Reworking a nanobody's contacts on a fungal cytidine deaminase, one variant at a time

The target is cytidine deaminase from a leotiomycete fungus, an enzyme that converts cytidine to uridine. The binder is a nanobody (VHH), and numbering runs sequentially along each chain, so it won't match the usual antibody schemes.

Target sequence: MPAADNQGDLIHGLTVTEVDALSKGPYSQFRVGAAILIHPSSSSSASSAPEIILGANVENAAYPVGTCAERVAVGTAVTTFGYGRGDIKAVGVATDLADQYCSPCGMCRQFLREFLELDTPIFMHTRDGKYEVKTMGELLPMSFGPDVLPPPEQLLAQRKEHENNGTKA

Starting binder sequence: QVQLVESGGGLVQAGGSLRLSCAASGSISNAIFIGWYRQAPGKQRELVAAIIGNGEAGYADSVKGRFTLSRDNAKNTVYLQMNSLKPEDTAVYYCNVILDDDYWGQGTQVTVSS

Predicted complex (target, then binder):
């Protein structure tokens, strides 16, 4: 999809036309696009150049089975390009509705939590190019994520220390 | 290679204003991302304000209505106007610009006293 040849002041490089063309949503007529700004860390890739990876929602007749645009975009980043946590600088989501900001749904917020740092900005756009920005941490406060649990070795050490210090039986 | 140099930080009383500047050694006209982050001691770095592409600035909830991010492409400079400053705004402020690579400034200290 030739998103790059129609760049302007876009939602991570998406216009309303590109969102519509990317979305294959025969059921809801609600079209959503996503763009991920990648800046690979020096340890995760030989390339250091920034790039934009696009996604669009994939609907299903069983609506809960559908895949949100941002999950498609991140899935592409991970599976096609080999990017991971630490490589994603910003996320944009957009809709073809003029007066509504497109924000990630709850499942997508938890999905993004795996791959985004807490201070990663998420730009939520309307069709008219207006947006609000919130960070991953603001959209999913006190969230469970990969950095919440200590490593298994640390957990085992904490249990041994507790057993040694305590009067437990 | 682009260098970013922040200036304009300092000590200010609560309710006061400061304007931070981030001077780039090269063109920022084609920046994909322009942002300001801050980090207070013992806290995680947090986004303050950002522009993606040529869009309007977006702001973290904690600074919305008080801070204004702007850019002057002719001077290759990014600004953060900070009004109605509070002690909780005390932090090192970092300028970030993504062009052909991810560029960061060294940071400038802002201290807001009661």
């Amino acid at each position: 999809m030739p998103a790059a040849d129609n760049q302007g002041d876009l939602i991570h490089g998406l216009t309303v036309t590109e969102v519509d063309a990317l979305s294959k949503g025969p059921y809801s007529q609600f079209r959503v696009g996503a763009a991920i700004l990648i800046h690979p860390s020096s340890s995760s890739s030989a390339s250091s150049a920034p790039e934009i990876i696009l996604g669009a929602n994939v609907e299903n007749a069983a609506y809960p089975v559908g895949t949100c645009a941002e999950r498609v975009a991140v899935g592409t980043a991970v599976t096609t390009f080999g990017y991971g946590r630490g490589d994603i600088k910003a996320v944009g989501v957009a809709t073809d509705l003029a007066d509504q900001y497109c924000s990630p749904c709850g499942m997508c917020r938890q999905f993004l939590r795996e791959f985004l740092e807490l201070d990663t900005p998420i730009f939520m756009h309307t069709r008219d190019g207006k947006y609000e920005v919130k960070t991953m941490g603001e959209l999913l406060p006190m969230s469970f994520g990969p950095d919440v649990l200590p490593p298994p070795e640390q957990l085992l050490a904490q249990r041994k220390e507790h057993e040694n210090n305590g009067t437990k039986a | 290679q682009v260098q970013l140099v922040e200036s304009g930080g300092g000590l200010v009383q609560a309710g006061g204003s400061l304007r931070l500047s981030c001077a780039a050694s090269g063109s920022i006209s084609n920046a994909i991302f322009i942002g300001w982050y801050r980090q207070a001691p013992g806290k995680q770095r947090e986004l303050v304000a950002a522009i993606i592409g040529n869009g309007e600035a977006g702001y973290a909830d904690s600074v919305k209505g008080r801070f204004t991010l702007s850019r002057d492409n002719a001077k290759n400079t990014v600004y953060l106007q900070m009004n109605s400053l509070k002690p909780e705004d005390t932090a090192v402020y970092y300028c970030n610009v993504i062009l052909d690579d991810d560029y960061w400034g060294q940071g400038t200290q802002v201290t807001v006293s009661s």

The chemical problem here is a mixed surface. The target offers greasy and aromatic patches (L37, P50, P121, F123, Y131) interspersed with charged or polar residues (D9, H39, K89, D119, E132, K134). A binder has to cover the first kind without stranding the second. In the starting model, binder I32, F33, A50, I52 and I98 covered the apolar parts, R45, D61 and K64 formed salt bridges at the edges, and N96, D101 and D102 handled K89 and H39. All of these structures and binding effects are computed, not measured, and they could be wrong. Each variant was compared with the best design so far, which I'll call the baseline.

1. Predicted annotation for D102H: strongly affinity-reducing. D102 sits in CDR3, where its backbone hydrogen-bonded to target H39 and its side chain rested against the same residue. With histidine there, the model could not settle on a trustworthy pose, so there are no new contacts to compare. A likely reason is the lost negative charge, since this part of the target also carries the positive K89. The starting design remained the baseline.

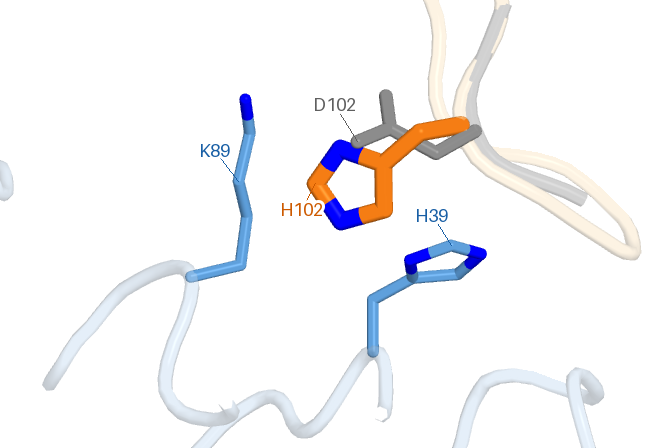
Close-up of D102H laid onto the earlier design's pose, with the old side chain in gray, the new one in orange and target residues H39 and K89 in blue. Dashes in these pictures mark polar contacts in a single prediction; the description keeps to bonds found in a majority of the models.

2. Substitution set F33W/D102I, standing against the baseline: predicted to underperform it by a wide margin. F33, in CDR1, lay against target K89, P121 and F123, while D102 in CDR3 held H39 as before. The variant's placement was too uncertain to read contacts from. Isoleucine, like histidine, removes the acid at 102, which may be enough to account for the drop. Whether the larger tryptophan at 33 also hurt can't be separated out. The baseline was unchanged.

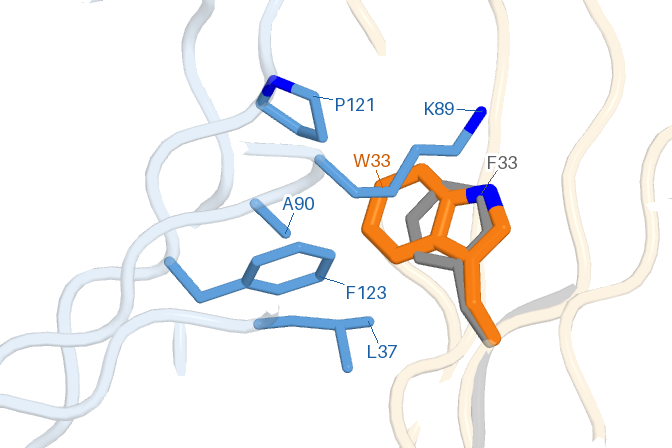
Close-up of F33W laid onto the earlier design's pose, with target residues L37, K89, A90, P121 and F123.

3. The grip of the A50R variant on the target was predicted to loosen greatly. A50 is a small CDR2 residue that sat against target F123. Arginine is long and positively charged, and no dependable pose came back with it in place. My inference is that a spot filled by alanine beside an aromatic ring had little use for that much bulk and charge. A50 stayed in the baseline.

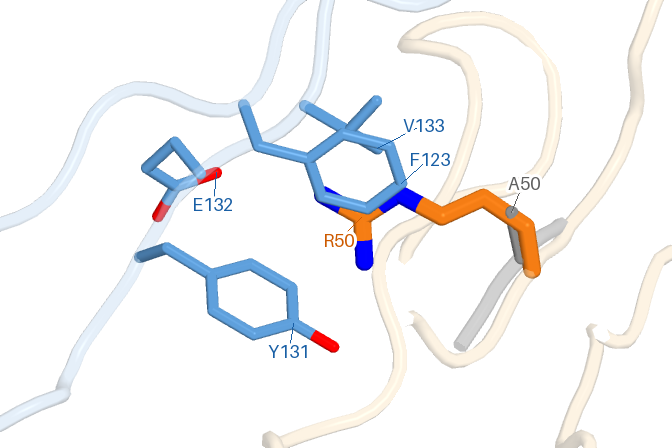
Close-up of A50R laid onto the earlier design's pose, with target residues F123, Y131, E132 and V133.

4. Predicted annotation for D102A: strongly affinity-reducing. This substitution trimmed the CDR3 aspartate to a methyl group. The original contacts were the backbone hydrogen bond to target H39 and side-chain packing on it, and the model of the variant was not firm enough to show whether either survived. Alanine adds no bulk, so crowding is an unlikely explanation, and the missing acid is a more plausible one. The baseline kept D102.

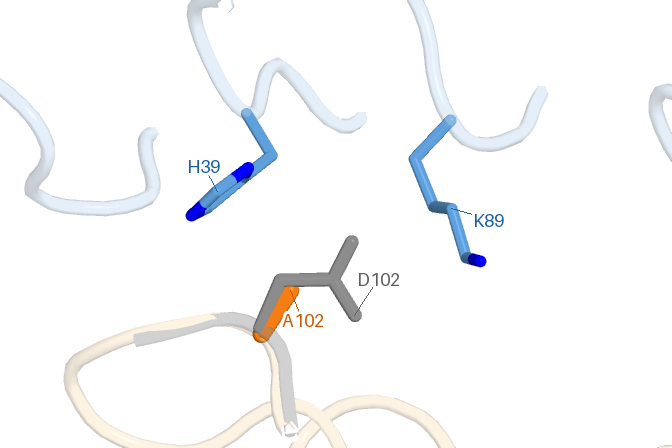
Close-up of D102A laid onto the earlier design's pose, with target residues H39 and K89.

5. Substitution set N54G/D102S, standing against the baseline: predicted to fall far short of it. N54, in CDR2, made a backbone hydrogen bond to target D9, and D102 contacted H39 from CDR3. The prediction gave no reliable arrangement for the pair. Serine is small and polar but uncharged, so polarity alone may not replace the aspartate. The share due to N54G is unknown, because it was never tried by itself. Neither substitution was carried forward.

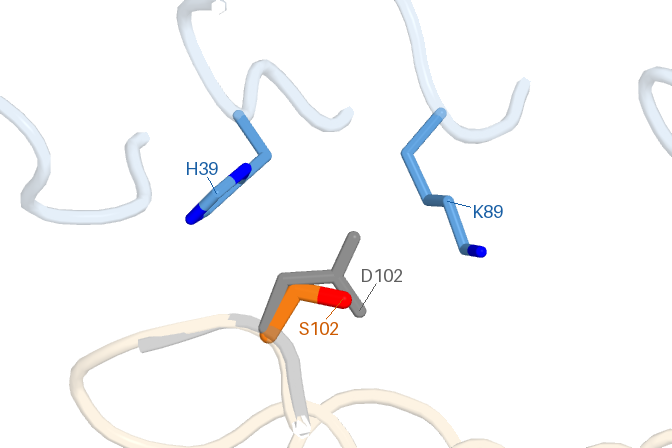
Close-up of D102S laid onto the earlier design's pose, with target residues H39 and K89.

6. The grip of the D101F variant on the target was predicted to loosen greatly. D101 is the CDR3 neighbor of D102, and it hydrogen-bonded to target H39. Phenylalanine's side chain can't form an ordinary hydrogen bond of that kind, which probably cost the design a polar partner for the histidine. The modelled complex was too uncertain to say what the new ring touched. D101 remained in the baseline.

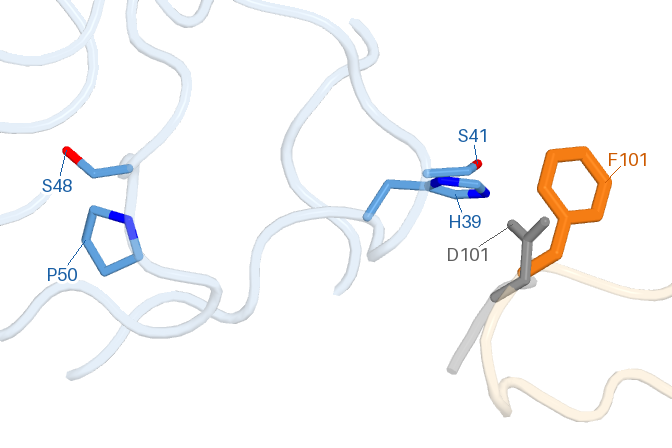
Close-up of D101F, with target residues H39, S41, S48 and P50.

7. Predicted annotation for G58A: affinity-enhancing. G58 lies at the end of CDR2, where it made only marginal contact with target Y131 and V133. Alanine packed properly against both. The added methyl group is small and apolar, which plausibly suits a spot between an aromatic and an aliphatic side chain. G58A was carried forward, so the baseline now had A58.

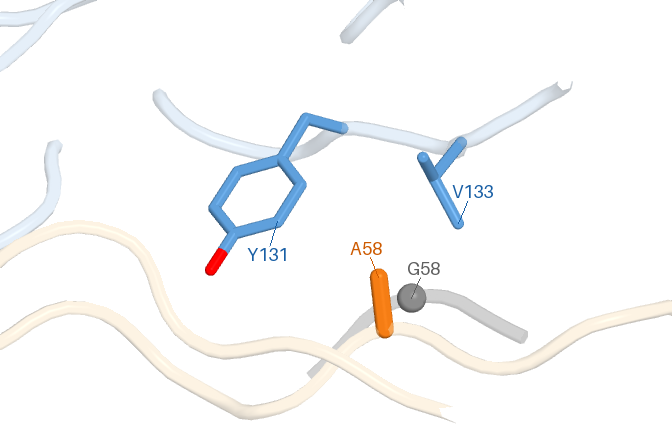
Close-up of G58A, with target residues Y131 and V133.

8. Substitution D100Y, standing against the new baseline: predicted to underperform it by a wide margin. D100, in CDR3, only grazed target S48, A49 and P50, so on paper there was little to lose. Even so, the variant had no pose worth trusting. Tyrosine is much larger and lacks the negative charge, and either difference could matter, but the old contacts don't explain so large an effect. D100 stayed.

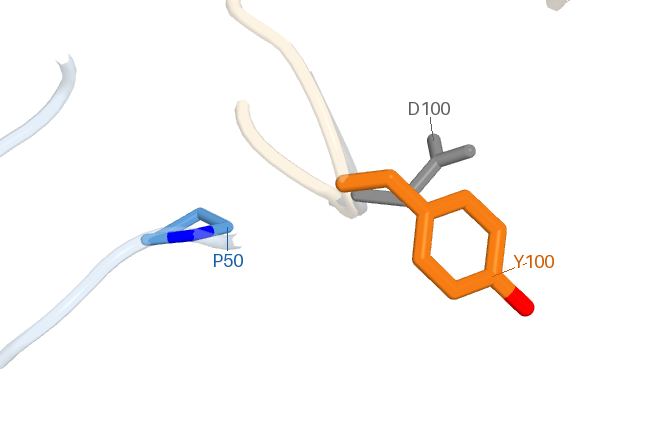
Close-up of D100Y laid onto the earlier design's pose, with target residue P50.

9. The grip of the E56G variant on the target was predicted to tighten. E56, in CDR2, reached target Y131 through a backbone hydrogen bond, and G56 made the same bond. That fits simple chemistry, because the bond never relied on the glutamate side chain. It explains why the substitution could be tolerated, though not why it came out ahead, and the contacts are silent on that. The baseline now carried G56 and A58.

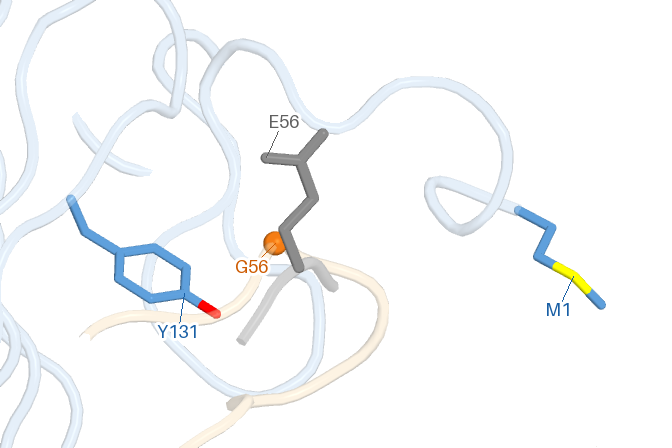
Close-up of E56G, with target residues M1 and Y131.

10. Predicted annotation for A58V: strongly affinity-reducing. A58 was the CDR2 methyl group packed on target Y131 and V133. Valine is also apolar, only bulkier, yet the model lost confidence in how the binder sat. Since the greasy character was kept, the extra size is the likelier culprit, which suggests a tight fit around this position. A58 was retained.

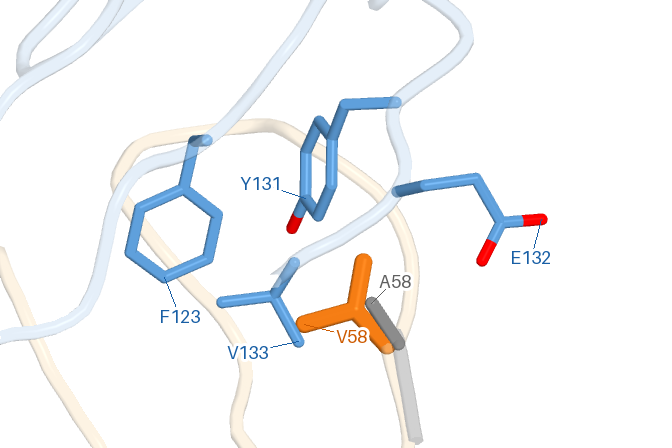
Close-up of A58V laid onto the earlier design's pose, with target residues F123, Y131, E132 and V133.

11. Substitution I52A, standing against the baseline: predicted to be far inferior. I52, in the middle of CDR2, packed on target I11, F123 and Y131 and also made a backbone hydrogen bond to Y131. Alanine keeps a backbone but gives up most of the apolar side chain, and no convincing pose emerged. Losing that hydrophobic cover over two aromatic residues is a reasonable explanation. I52 stayed in the baseline.

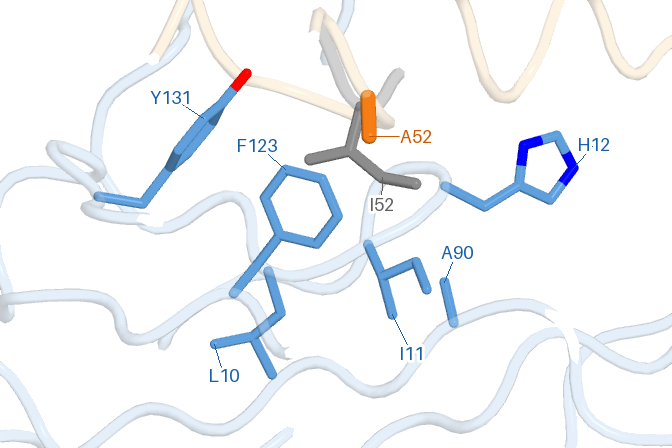
Close-up of I52A laid onto the earlier design's pose, with target residues L10, I11, H12, A90, F123 and Y131.

12. The grip of the G56L variant on the target was predicted to loosen greatly. G56 met target Y131 through its backbone alone. Leucine could in principle make the same bond, but the prediction was too unsure to show it. Size can't be the whole story, as the starting design held a glutamate here. A bulky side chain that is also greasy may simply have had no good place to go. G56 was kept.

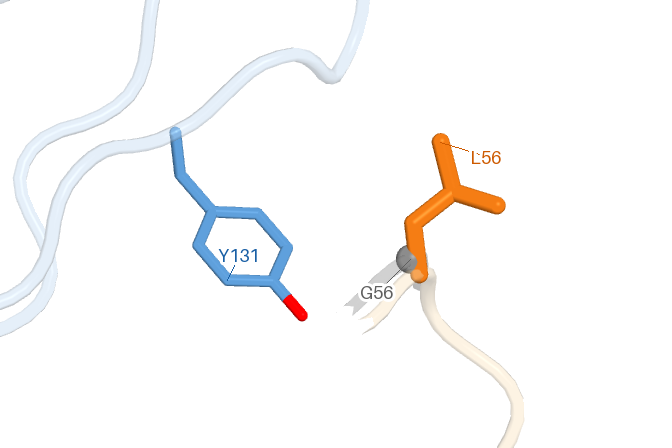
Close-up of G56L, with target residue Y131.

13. Predicted annotation for G56T/A58N: strongly affinity-reducing. Both positions are in CDR2 and both face target Y131, G56 by its backbone bond and A58 by packing that also takes in V133. The pair left the modelled interface unresolved. Asparagine is polar where alanine offered a methyl group to apolar neighbors, which may have counted against it. Threonine was not tested alone, so the blame can't be divided. The baseline stood.

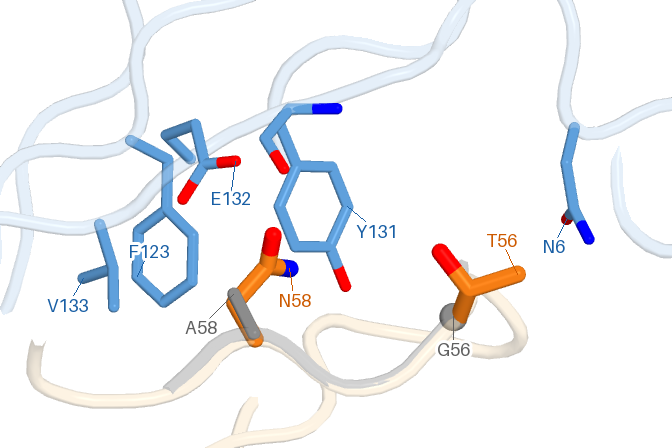
Close-up of A58N and G56T laid onto the earlier design's pose, with target residues N6, F123, Y131, E132 and V133.

14. Substitution set I32H/I98L, standing against the baseline: predicted to outperform it. In CDR1, H32 kept the contacts I32 had made with target L37 and P50. In CDR3, I98 had packed on P50 and K89, and L98 held both while adding L37 and H39. D102 also came into contact with K89. The broader apolar contact around residue 98 may have helped, but the two substitutions were only judged together, so neither earns the credit alone. Both were carried forward.

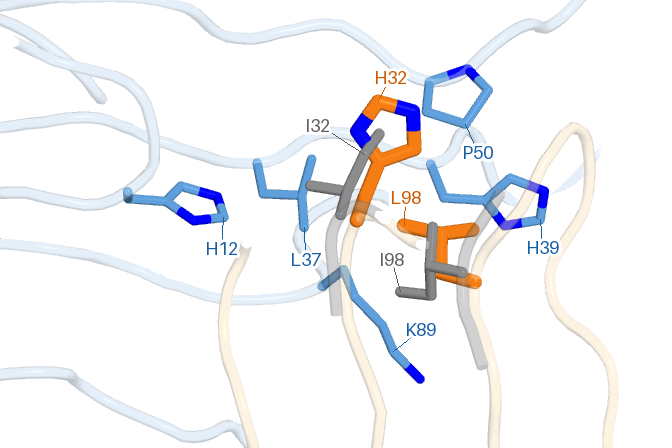
Close-up of I98L and I32H, with target residues H12, L37, H39, P50 and K89.

15. The grip of the D102F variant on the target was predicted to loosen greatly. In this baseline, CDR3's D102 packed on target H39 and K89 and formed a salt bridge with K89. Phenylalanine has no charge to offer that lysine, and the model gave no pose solid enough to show what the ring did instead. Loss of the salt bridge is the natural inference. D102 stayed.

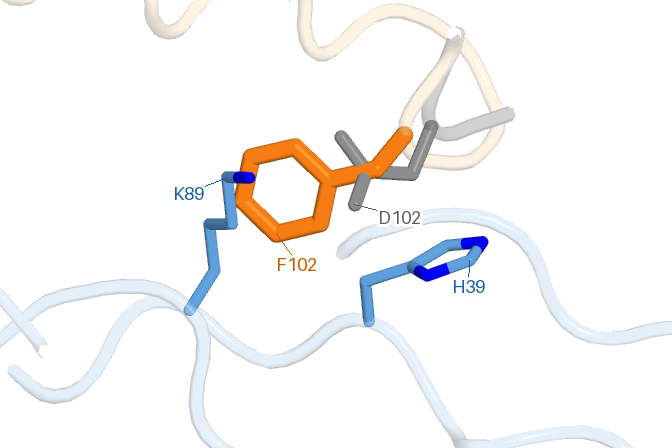
Close-up of D102F laid onto the earlier design's pose, with target residues H39 and K89.

The best design overall was therefore the variant 14 baseline, which differs from the start by I32H/E56G/G58A/I98L. It was predicted to be far better than the starting design, with a confidently modelled interface.

Final binder sequence: QVQLVESGGGLVQAGGSLRLSCAASGSISNAHFIGWYRQAPGKQRELVAAIIGNGGAAYADSVKGRFTLSRDNAKNTVYLQMNSLKPEDTAVYYCNVLLDDDYWGQGTQVTVSS

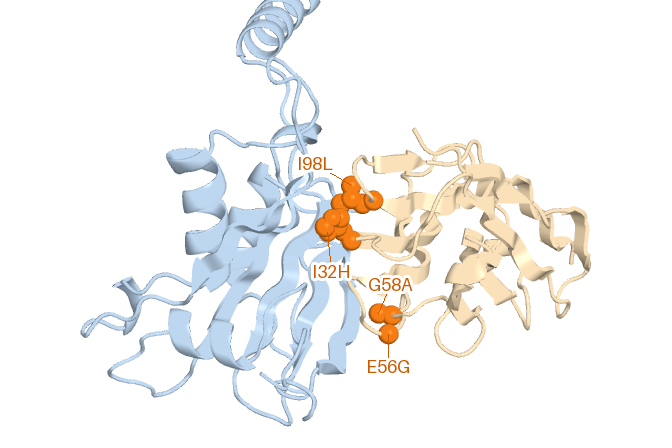
The whole final complex, with the target in pale blue, the binder in pale orange and the side chains that differ from the start as orange spheres.

So what does this target seem to want from a binder? Above all, the predictions favor an acid at 102, facing H39 and K89. Histidine, alanine and phenylalanine each fared far worse there as single substitutions, and isoleucine and serine did so in pairs. D101 is best left as a polar partner for H39, since phenylalanine did badly. D100 also looks worth keeping, although its faint contacts don't say why.

CDR2 needs careful sizing. Position 52 favors a full-sized apolar side chain against F123 and Y131, and alanine was too little. Position 50 favors something small beside F123, and arginine should be avoided. Position 58 favors alanine: glycine made less contact and valine was probably too big, while asparagine failed only in company with G56T. Position 56 works through its backbone, and glycine was the best residue tried there. Leucine is one to avoid, and threonine remains unresolved.

Around L37 and P50, H32 with L98 is the favored pairing, with the credit still shared. F33 covers K89, P121 and F123 in the final model, but tryptophan was tried only alongside a harmful change at 102, so that question is open, as is glycine at 54. The edge salt bridges, R45 to D119, D61 to K134 and K64 to E132, were never varied. Keeping them is sensible charge matching, not a tested lesson.